# A two-helix minibinder against a zinc ribbon domain-containing protein

A phenylalanine stood out on the helical face of the target, a zinc ribbon domain-containing protein, with its ring among leucines and alanines and charged side chains nearby. A 64-residue minibinder laid two helices, joined by a short loop, across this face. All structures and binding effects described here were computed, and none was measured.

Target sequence: MTEKEAIEILENRTKYYIQAQDIVAFGMAIKALKEIQQYRGIGTAEECREAVEKQKAKKPDYEGDGYDNKGELVYDTWICPCCSERYEVDYDDYEHCPKCGQEIDWSEEDEMKSQESPDGKRLREREEFFKEG

Starting binder sequence: SKELEKELKELIKNYEETSDVFRDIISSLAKDGFDDAAAKILEGLMIYTMNFMKRKMKIEKAMQ

Co-folded model of the target and the binder:
Amino acid sequence: MTEKEAIEILENRTKYYIQAQDIVAFGMAIKALKEIQQYRGIGTAEECREAVEKQKAKKPDYEGDGYDNKGELVYDTWICPCCSERYEVDYDDYEHCPKCGQEIDWSEEDEMKSQESPDGKRLREREEFFKEG
Amino acid sequence: SKELEKELKELIKNYEETSDVFRDIISSLAKDGFDDAAAKILEGLMIYTMNFMKRKMKIEKAMQ
Repeated sequence: MTEKEAIEILENRTKYYIQAQDIVAFGMAIKALKEIQQYRGIGTAEECREAVEKQKAKKPDYEGDGYDNKGELVYDTWICPCCSERYEVDYDDYEHCPKCGQEIDWSEEDEMKSQESPDGKRLREREEFFKEG
Repeated sequence: SKELEKELKELIKNYEETSDVFRDIISSLAKDGFDDAAAKILEGLMIYTMNFMKRKMKIEKAMQ
């Protein structure tokens, strides 16, 4: 049963059992259930379900996202828009993220041609450093 | 008395139905990885069970 259903049953039964002895027991359960409802973020759970059902190919993100008409390269790493896993431009041209399965929309990125990574390993180490800082 | 017998039967029925709710949601939360919440609800069930046993004994004594 759901947290909502359990809360409704327990709150209704508080009326029958009274009273000081059962208030603590039911209160402990009801409080924990309401905290889980808040943690789950009922709207967030529905948003995730809808996103999965209506999932479309998404464009990748890039580090140093500042490509201008001068043709100057600004980045060499692409990032899965769903799980944020990092990949090397021009070497890791997956149609689906190997980590999370998100389909990647490459329709425009092939024309950029200037996103090469000399070392994706070093970029990953830098990202871990910033997360810990 | 017949009134006490009815009261005892209702007490047991209500305890069984309510404890099933506790156990069902405890199991569900534990499966979802919410172990702290499941443990808190289990504590509530233990208190509720103690209260049930005290009431049951009181009614049974009154029936003697």

A script chose the changes, and each design was made from and compared with the parent, the best binder up to that point.

## T18→E and Y48→W

The binder's T18, in helix 1, hydrogen-bonded to the target's R13 and touched F26, while Y48 in helix 2 lay against the target's D22 and F26. With both replaced, the design was expected to be a much weaker binder. No reliable pose emerged. A new charge and a larger ring may have been hard to fit around the target's F26, though their effects could not be separated.

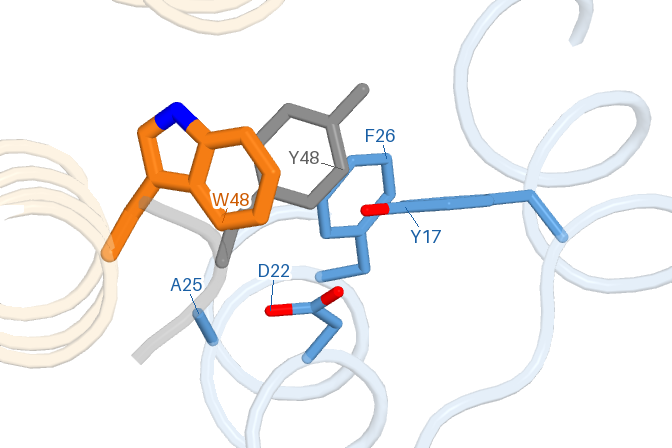
Y48→W near the target's Y17, D22, A25 and F26, with the old side chain gray, the new one orange and target residues blue. Here and below, any dashes link polar atoms that lie close in one sampled model; the text follows the consensus of the predictions, so the two can differ.

## I25→H

In helix 1, I25 rested on the target's M1, A6 and L33. Histidine here was predicted to impair binding, and the complex could not be modelled with confidence. A flat, polar ring probably suited this nonpolar patch poorly.

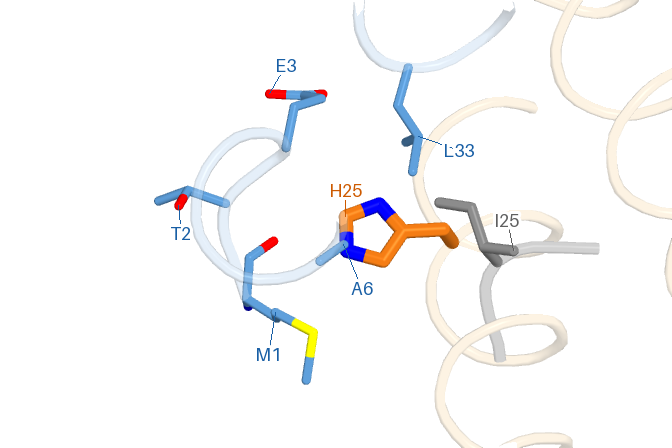
I25→H among the target's M1, T2, E3, A6 and L33.

## L29→Q and G44→E

L29 of helix 1 touched the target's E3 and I36, and G44 of helix 2 only grazed its A25 and M28. The modelled interface deteriorated severely, leaving no dependable pose. Both changes put polar groups against largely nonpolar surface, where shedding water would be costly.

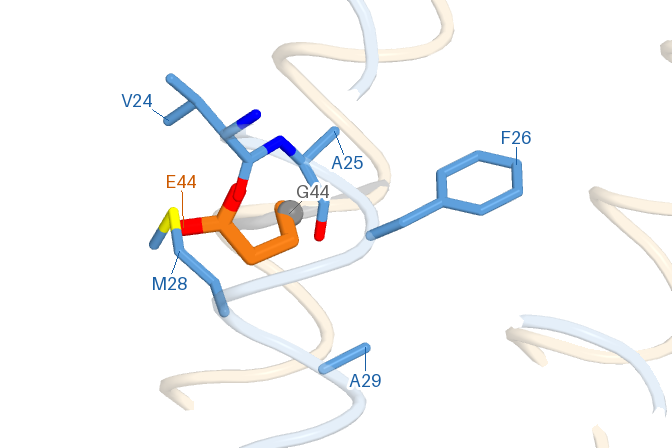
G44→E, laid onto the parent's pose, beside the target's A25, M28 and A29.

## S28→R and I41→V

S28 in helix 1 scarcely reached the target's M1, whereas I41 in helix 2 sat on its A29, A32 and L33. This pair of changes was predicted to improve binding, and the design became the parent.

R28 lay along the target's T2 and E3 and formed a salt bridge with E3, although it also approached the like-charged R40. V41 kept the contacts with A29 and L33, and the binder's K40 now touched the target's A32. The salt bridge offered a plausible explanation, but neither change was made alone.

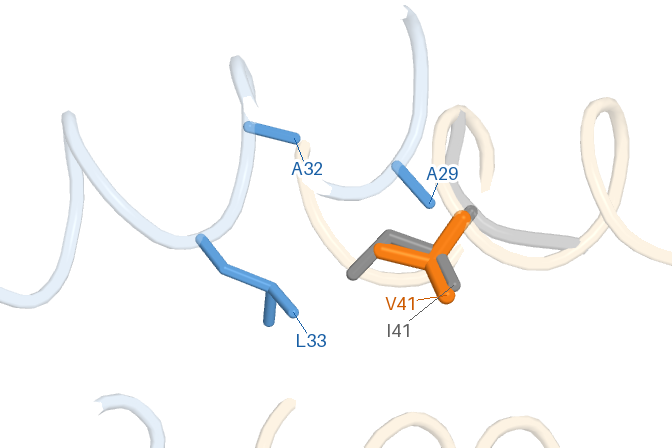
I41→V by the target's A29, A32 and L33, with the old binder laid onto the new pose.

## F34→W

From the loop, F34 contacted the target's I36, Y39 and R40. With tryptophan, the modelled interface improved, and the change was carried forward. W34 retained all three partners and added the target's T44, A45 and C48. The larger ring apparently covered nonpolar surface beyond the reach of phenylalanine.

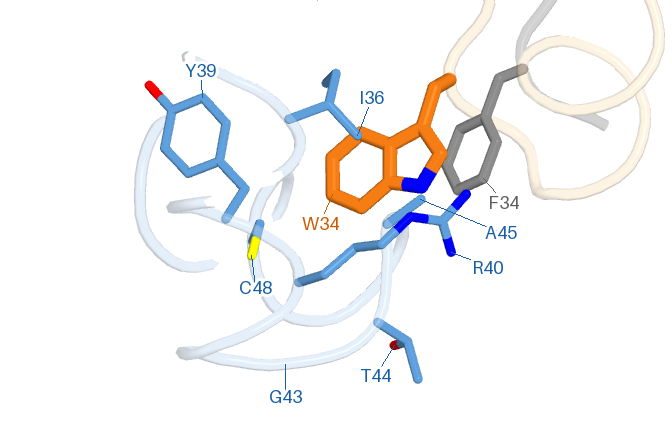
F34→W with the target's I36, Y39, R40, T44, A45 and C48.

## I47→M

I47 in helix 2 leaned on the target's A25 and M28. Methionine left predicted binding essentially unchanged, so the parent was kept. M47 still touched M28 and exchanged A25 for the target's V24, seemingly trading one hydrophobic contact for a similar one.

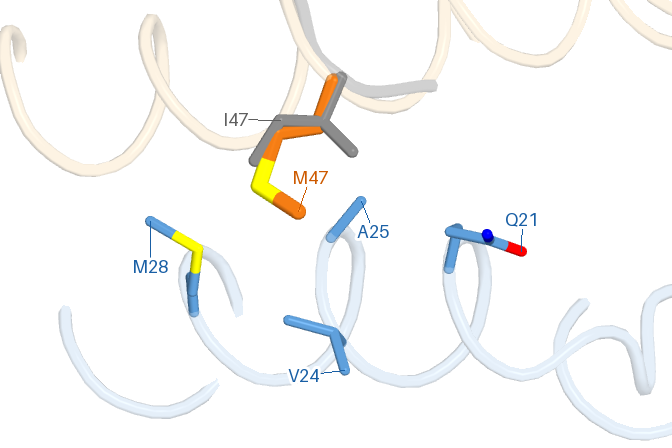
I47→M near the target's Q21, V24, A25 and M28.

## V21→I and G33→Y

V21 of helix 1 nestled among the target's M1, A6, I9 and L10, and the backbone of loop residue G33 hydrogen-bonded to its R49. The design was expected to be a far weaker binder, and its placement was uncertain. Isoleucine might have crowded a snug site, or tyrosine might have strained a turn that relied on glycine's flexibility.

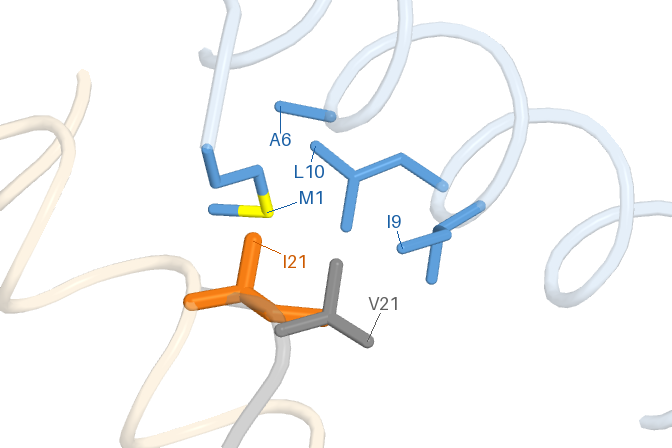
V21→I among the target's M1, A6, I9 and L10.

## D24→K and G44→A

D24 in helix 1 touched the target's M1 and hydrogen-bonded to its backbone, while G44 made only glancing contact with the target's A25 and M28. The result was expected to be a stronger binder and took over as parent.

K24 stayed against M1 without the hydrogen bond, and A44 settled onto the target's A25. Alanine may have filled a small gap and steadied the helix, while lysine may have suited the target's overall negative charge. The share of each remained unknown.

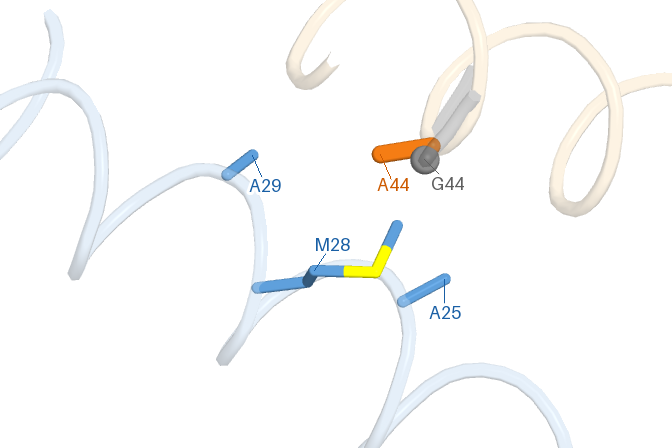
G44→A facing the target's A25, M28 and A29.

## F22→M and K40→E

The ring of F22, in helix 1, met the target's L10, F26 and A29, and K40 in helix 2 touched its A32. Together the changes were predicted to impair binding. E40 kept its contact, but M22 lost A29, and the binder's V21 lost the target's L10. Looser hydrophobic packing was a likely cause, though the charge reversal could have contributed.

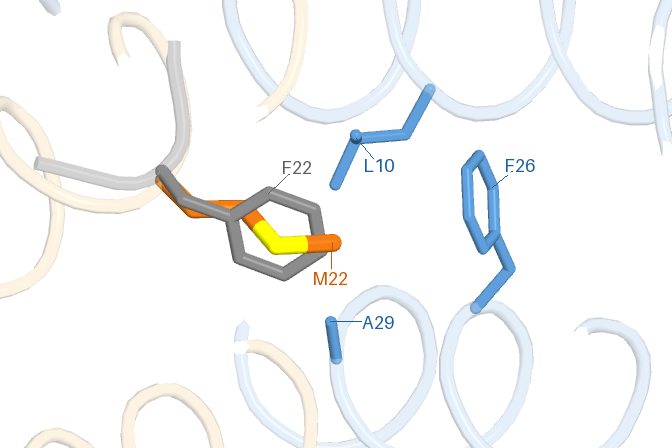
F22→M against the target's L10, F26 and A29.

## E10→D and R28→S

The binder's E10 had no lasting contact with the target, while R28 held the salt bridge to its E3. The modelled interface deteriorated sharply. D10 also stayed clear of the target, and S28 hydrogen-bonded to the backbone of the target's M1. Losing the salt bridge probably mattered, although aspartate could also have destabilized the helix.

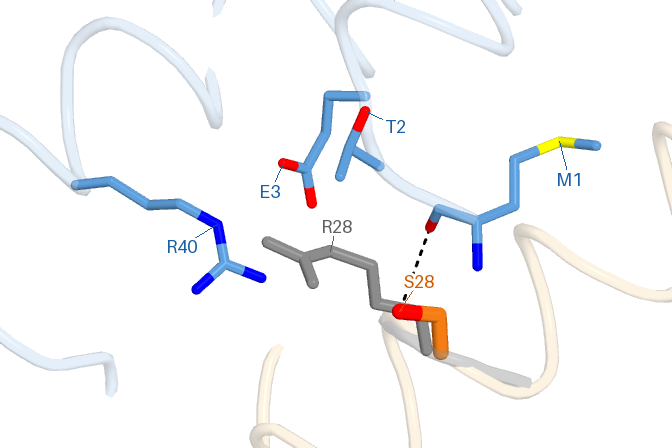
R28→S near the target's M1, T2, E3 and R40.

## F22→I

Here F22, which bridged the target's L10, F26 and A29, was changed alone. Isoleucine was expected to make a weaker binder. It reached only L10, and the binder's V21 and V41 lost the target's L10 and L33, respectively. A short, branched side chain apparently could not span the space the ring had filled.

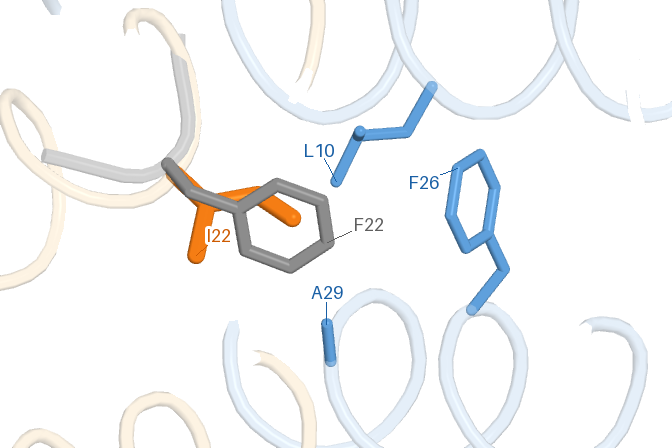
F22→I beside the target's L10, F26 and A29.

## G33→I and F52→V

G33 supplied the loop's backbone hydrogen bond to the target's R49, and the binder's F52 merely brushed the target's Q19. These changes were predicted to impair binding greatly. I33 lost the hydrogen bond, neighbouring W34 lost the target's R40, and V52 made no stable contact. This suggested a disturbed loop, as in one reading of G33→Y, but glycine was never replaced on its own.

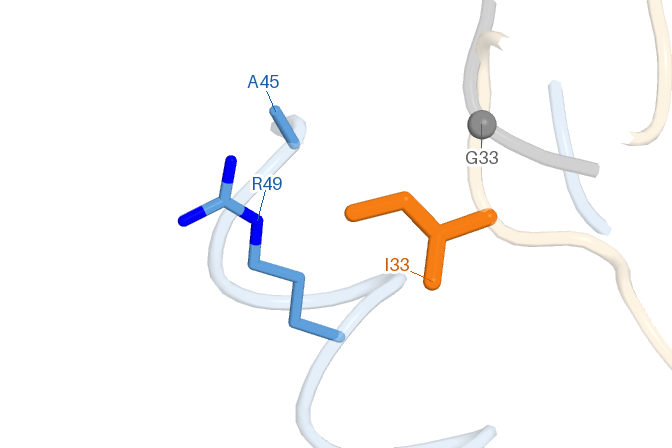
G33→I near the target's A45 and R49.

## F22→L and Y48→K

Both aromatic residues touched the target's F26, with F22 also on its L10 and A29 and Y48 on its D22. Without them, the design was expected to be a much weaker binder, and no trustworthy pose was found. Lysine could in principle have paired with the target's D22, but removing two rings probably cost too much packing.

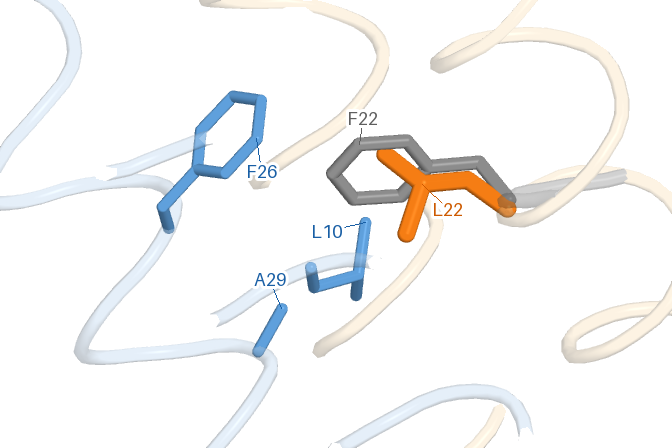
F22→L, laid onto the parent's pose, with the target's L10, F26 and A29.

## I25→P

In the current parent, I25 touched the target's T2, E3, A6 and L33. Proline caused the modelled interface to deteriorate markedly. Only the L33 contact survived, and the binder's R28 no longer packed against E3. Proline is short and lacks a backbone NH, so it probably both left a gap and distorted helix 1.

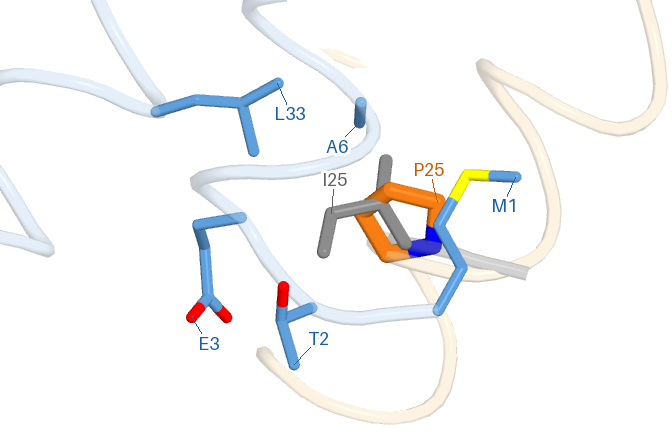
I25→P among the target's M1, T2, E3, A6 and L33.

## T18→E and L29→M

T18 lay against the target's R13 and F26, and L29 against its E3 and I36. The combination was predicted to impair binding. E18 kept both neighbours but formed no salt bridge with R13, while M29 left its former partners for the target's L33. An unpaired charge beside F26 might have hurt both designs containing T18→E, though each carried a second change.

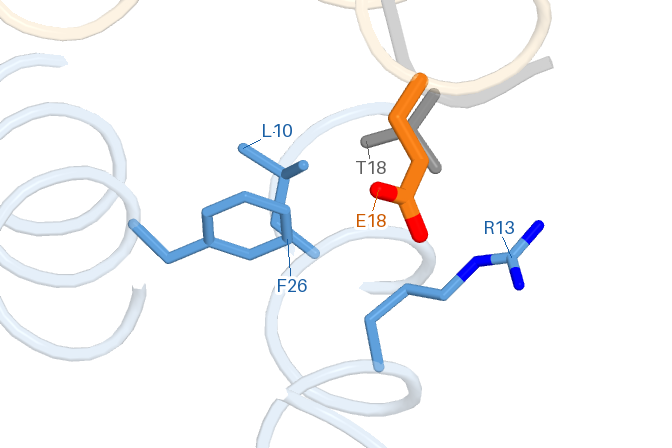
T18→E by the target's L10, R13 and F26.

## F22→A and N51→H

F22 covered the target's L10, F26 and A29, while N51 in helix 2 touched its Q21 and hydrogen-bonded to its D22. A far weaker binder was expected from this pair. The pose shifted, A22 had no persistent contact, and H51 kept Q21 but lost the hydrogen bond. A cavity at position 22 would fit the earlier results, although the lost polar contact might have added to the effect.

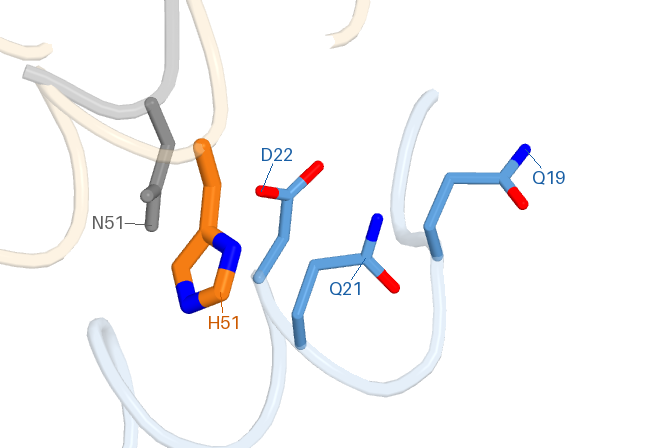
N51→H near the target's Q19, Q21 and D22.

## R28→D

R28 ran along the target's T2 and E3, pairing with the latter. Reversing its charge was predicted to impair binding severely. D28 only hydrogen-bonded to the backbone of the target's M1, and the binder's V21 lost the target's M1, A6 and L10. Like serine, aspartate lacked arginine's reach and positive charge, and it may also have been repelled by E3.

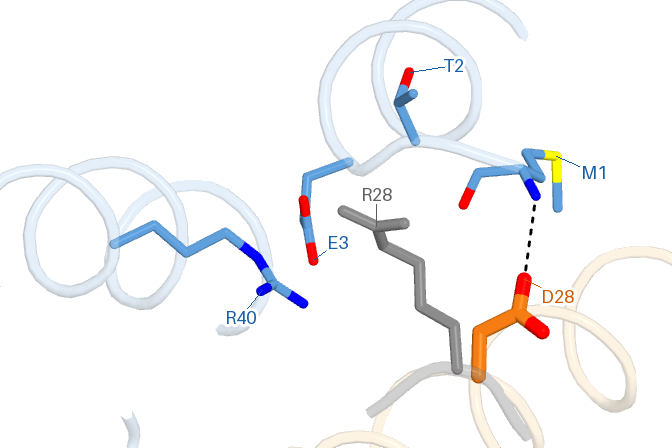
R28→D beside the target's M1, T2, E3 and R40.

## The resulting binder

The best design combined D24→K, S28→R, F34→W, I41→V and G44→A. It was expected to be a much stronger binder than the starting design, and its interface was modelled with confidence.

Final binder sequence: SKELEKELKELIKNYEETSDVFRKIISRLAKDGWDDAAAKVLEALMIYTMNFMKRKMKIEKAMQ

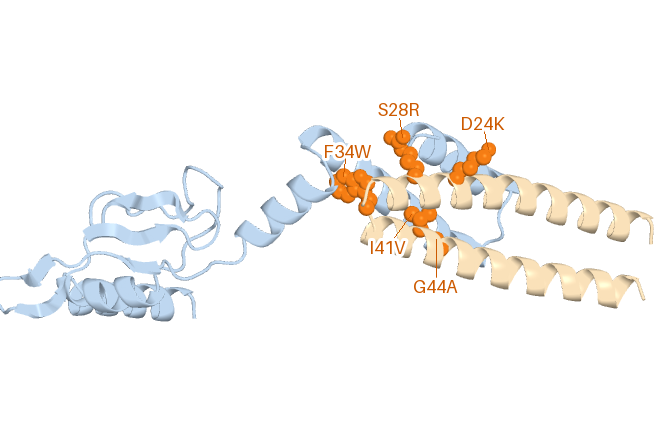
The final complex, with the target pale blue, the binder pale orange and the side chains that differ from the start as orange spheres.

## What the target wanted

The predictions favored a hydrophobic centre, with the binder's F22 against the target's L10, F26 and A29, and I25 against its A6 and L33. At the edges, they favored a long, positive side chain at binder position 28 to meet the target's E3, and tryptophan at 34 to reach from the target's I36 to C48. Single changes supported each of these choices.

Paired changes gave less certain support for keeping the binder's T18, V21, L29, G33, Y48 and N51, and for adopting K24, V41 and a small alanine at 44. Position 47 accepted either isoleucine or methionine. The predictions argued against nonaromatic replacements at 22, histidine or proline at 25, and short or acidic residues at 28. More tentatively, they disfavored bulk at 33 and glutamate facing nonpolar surface at 18 or 44.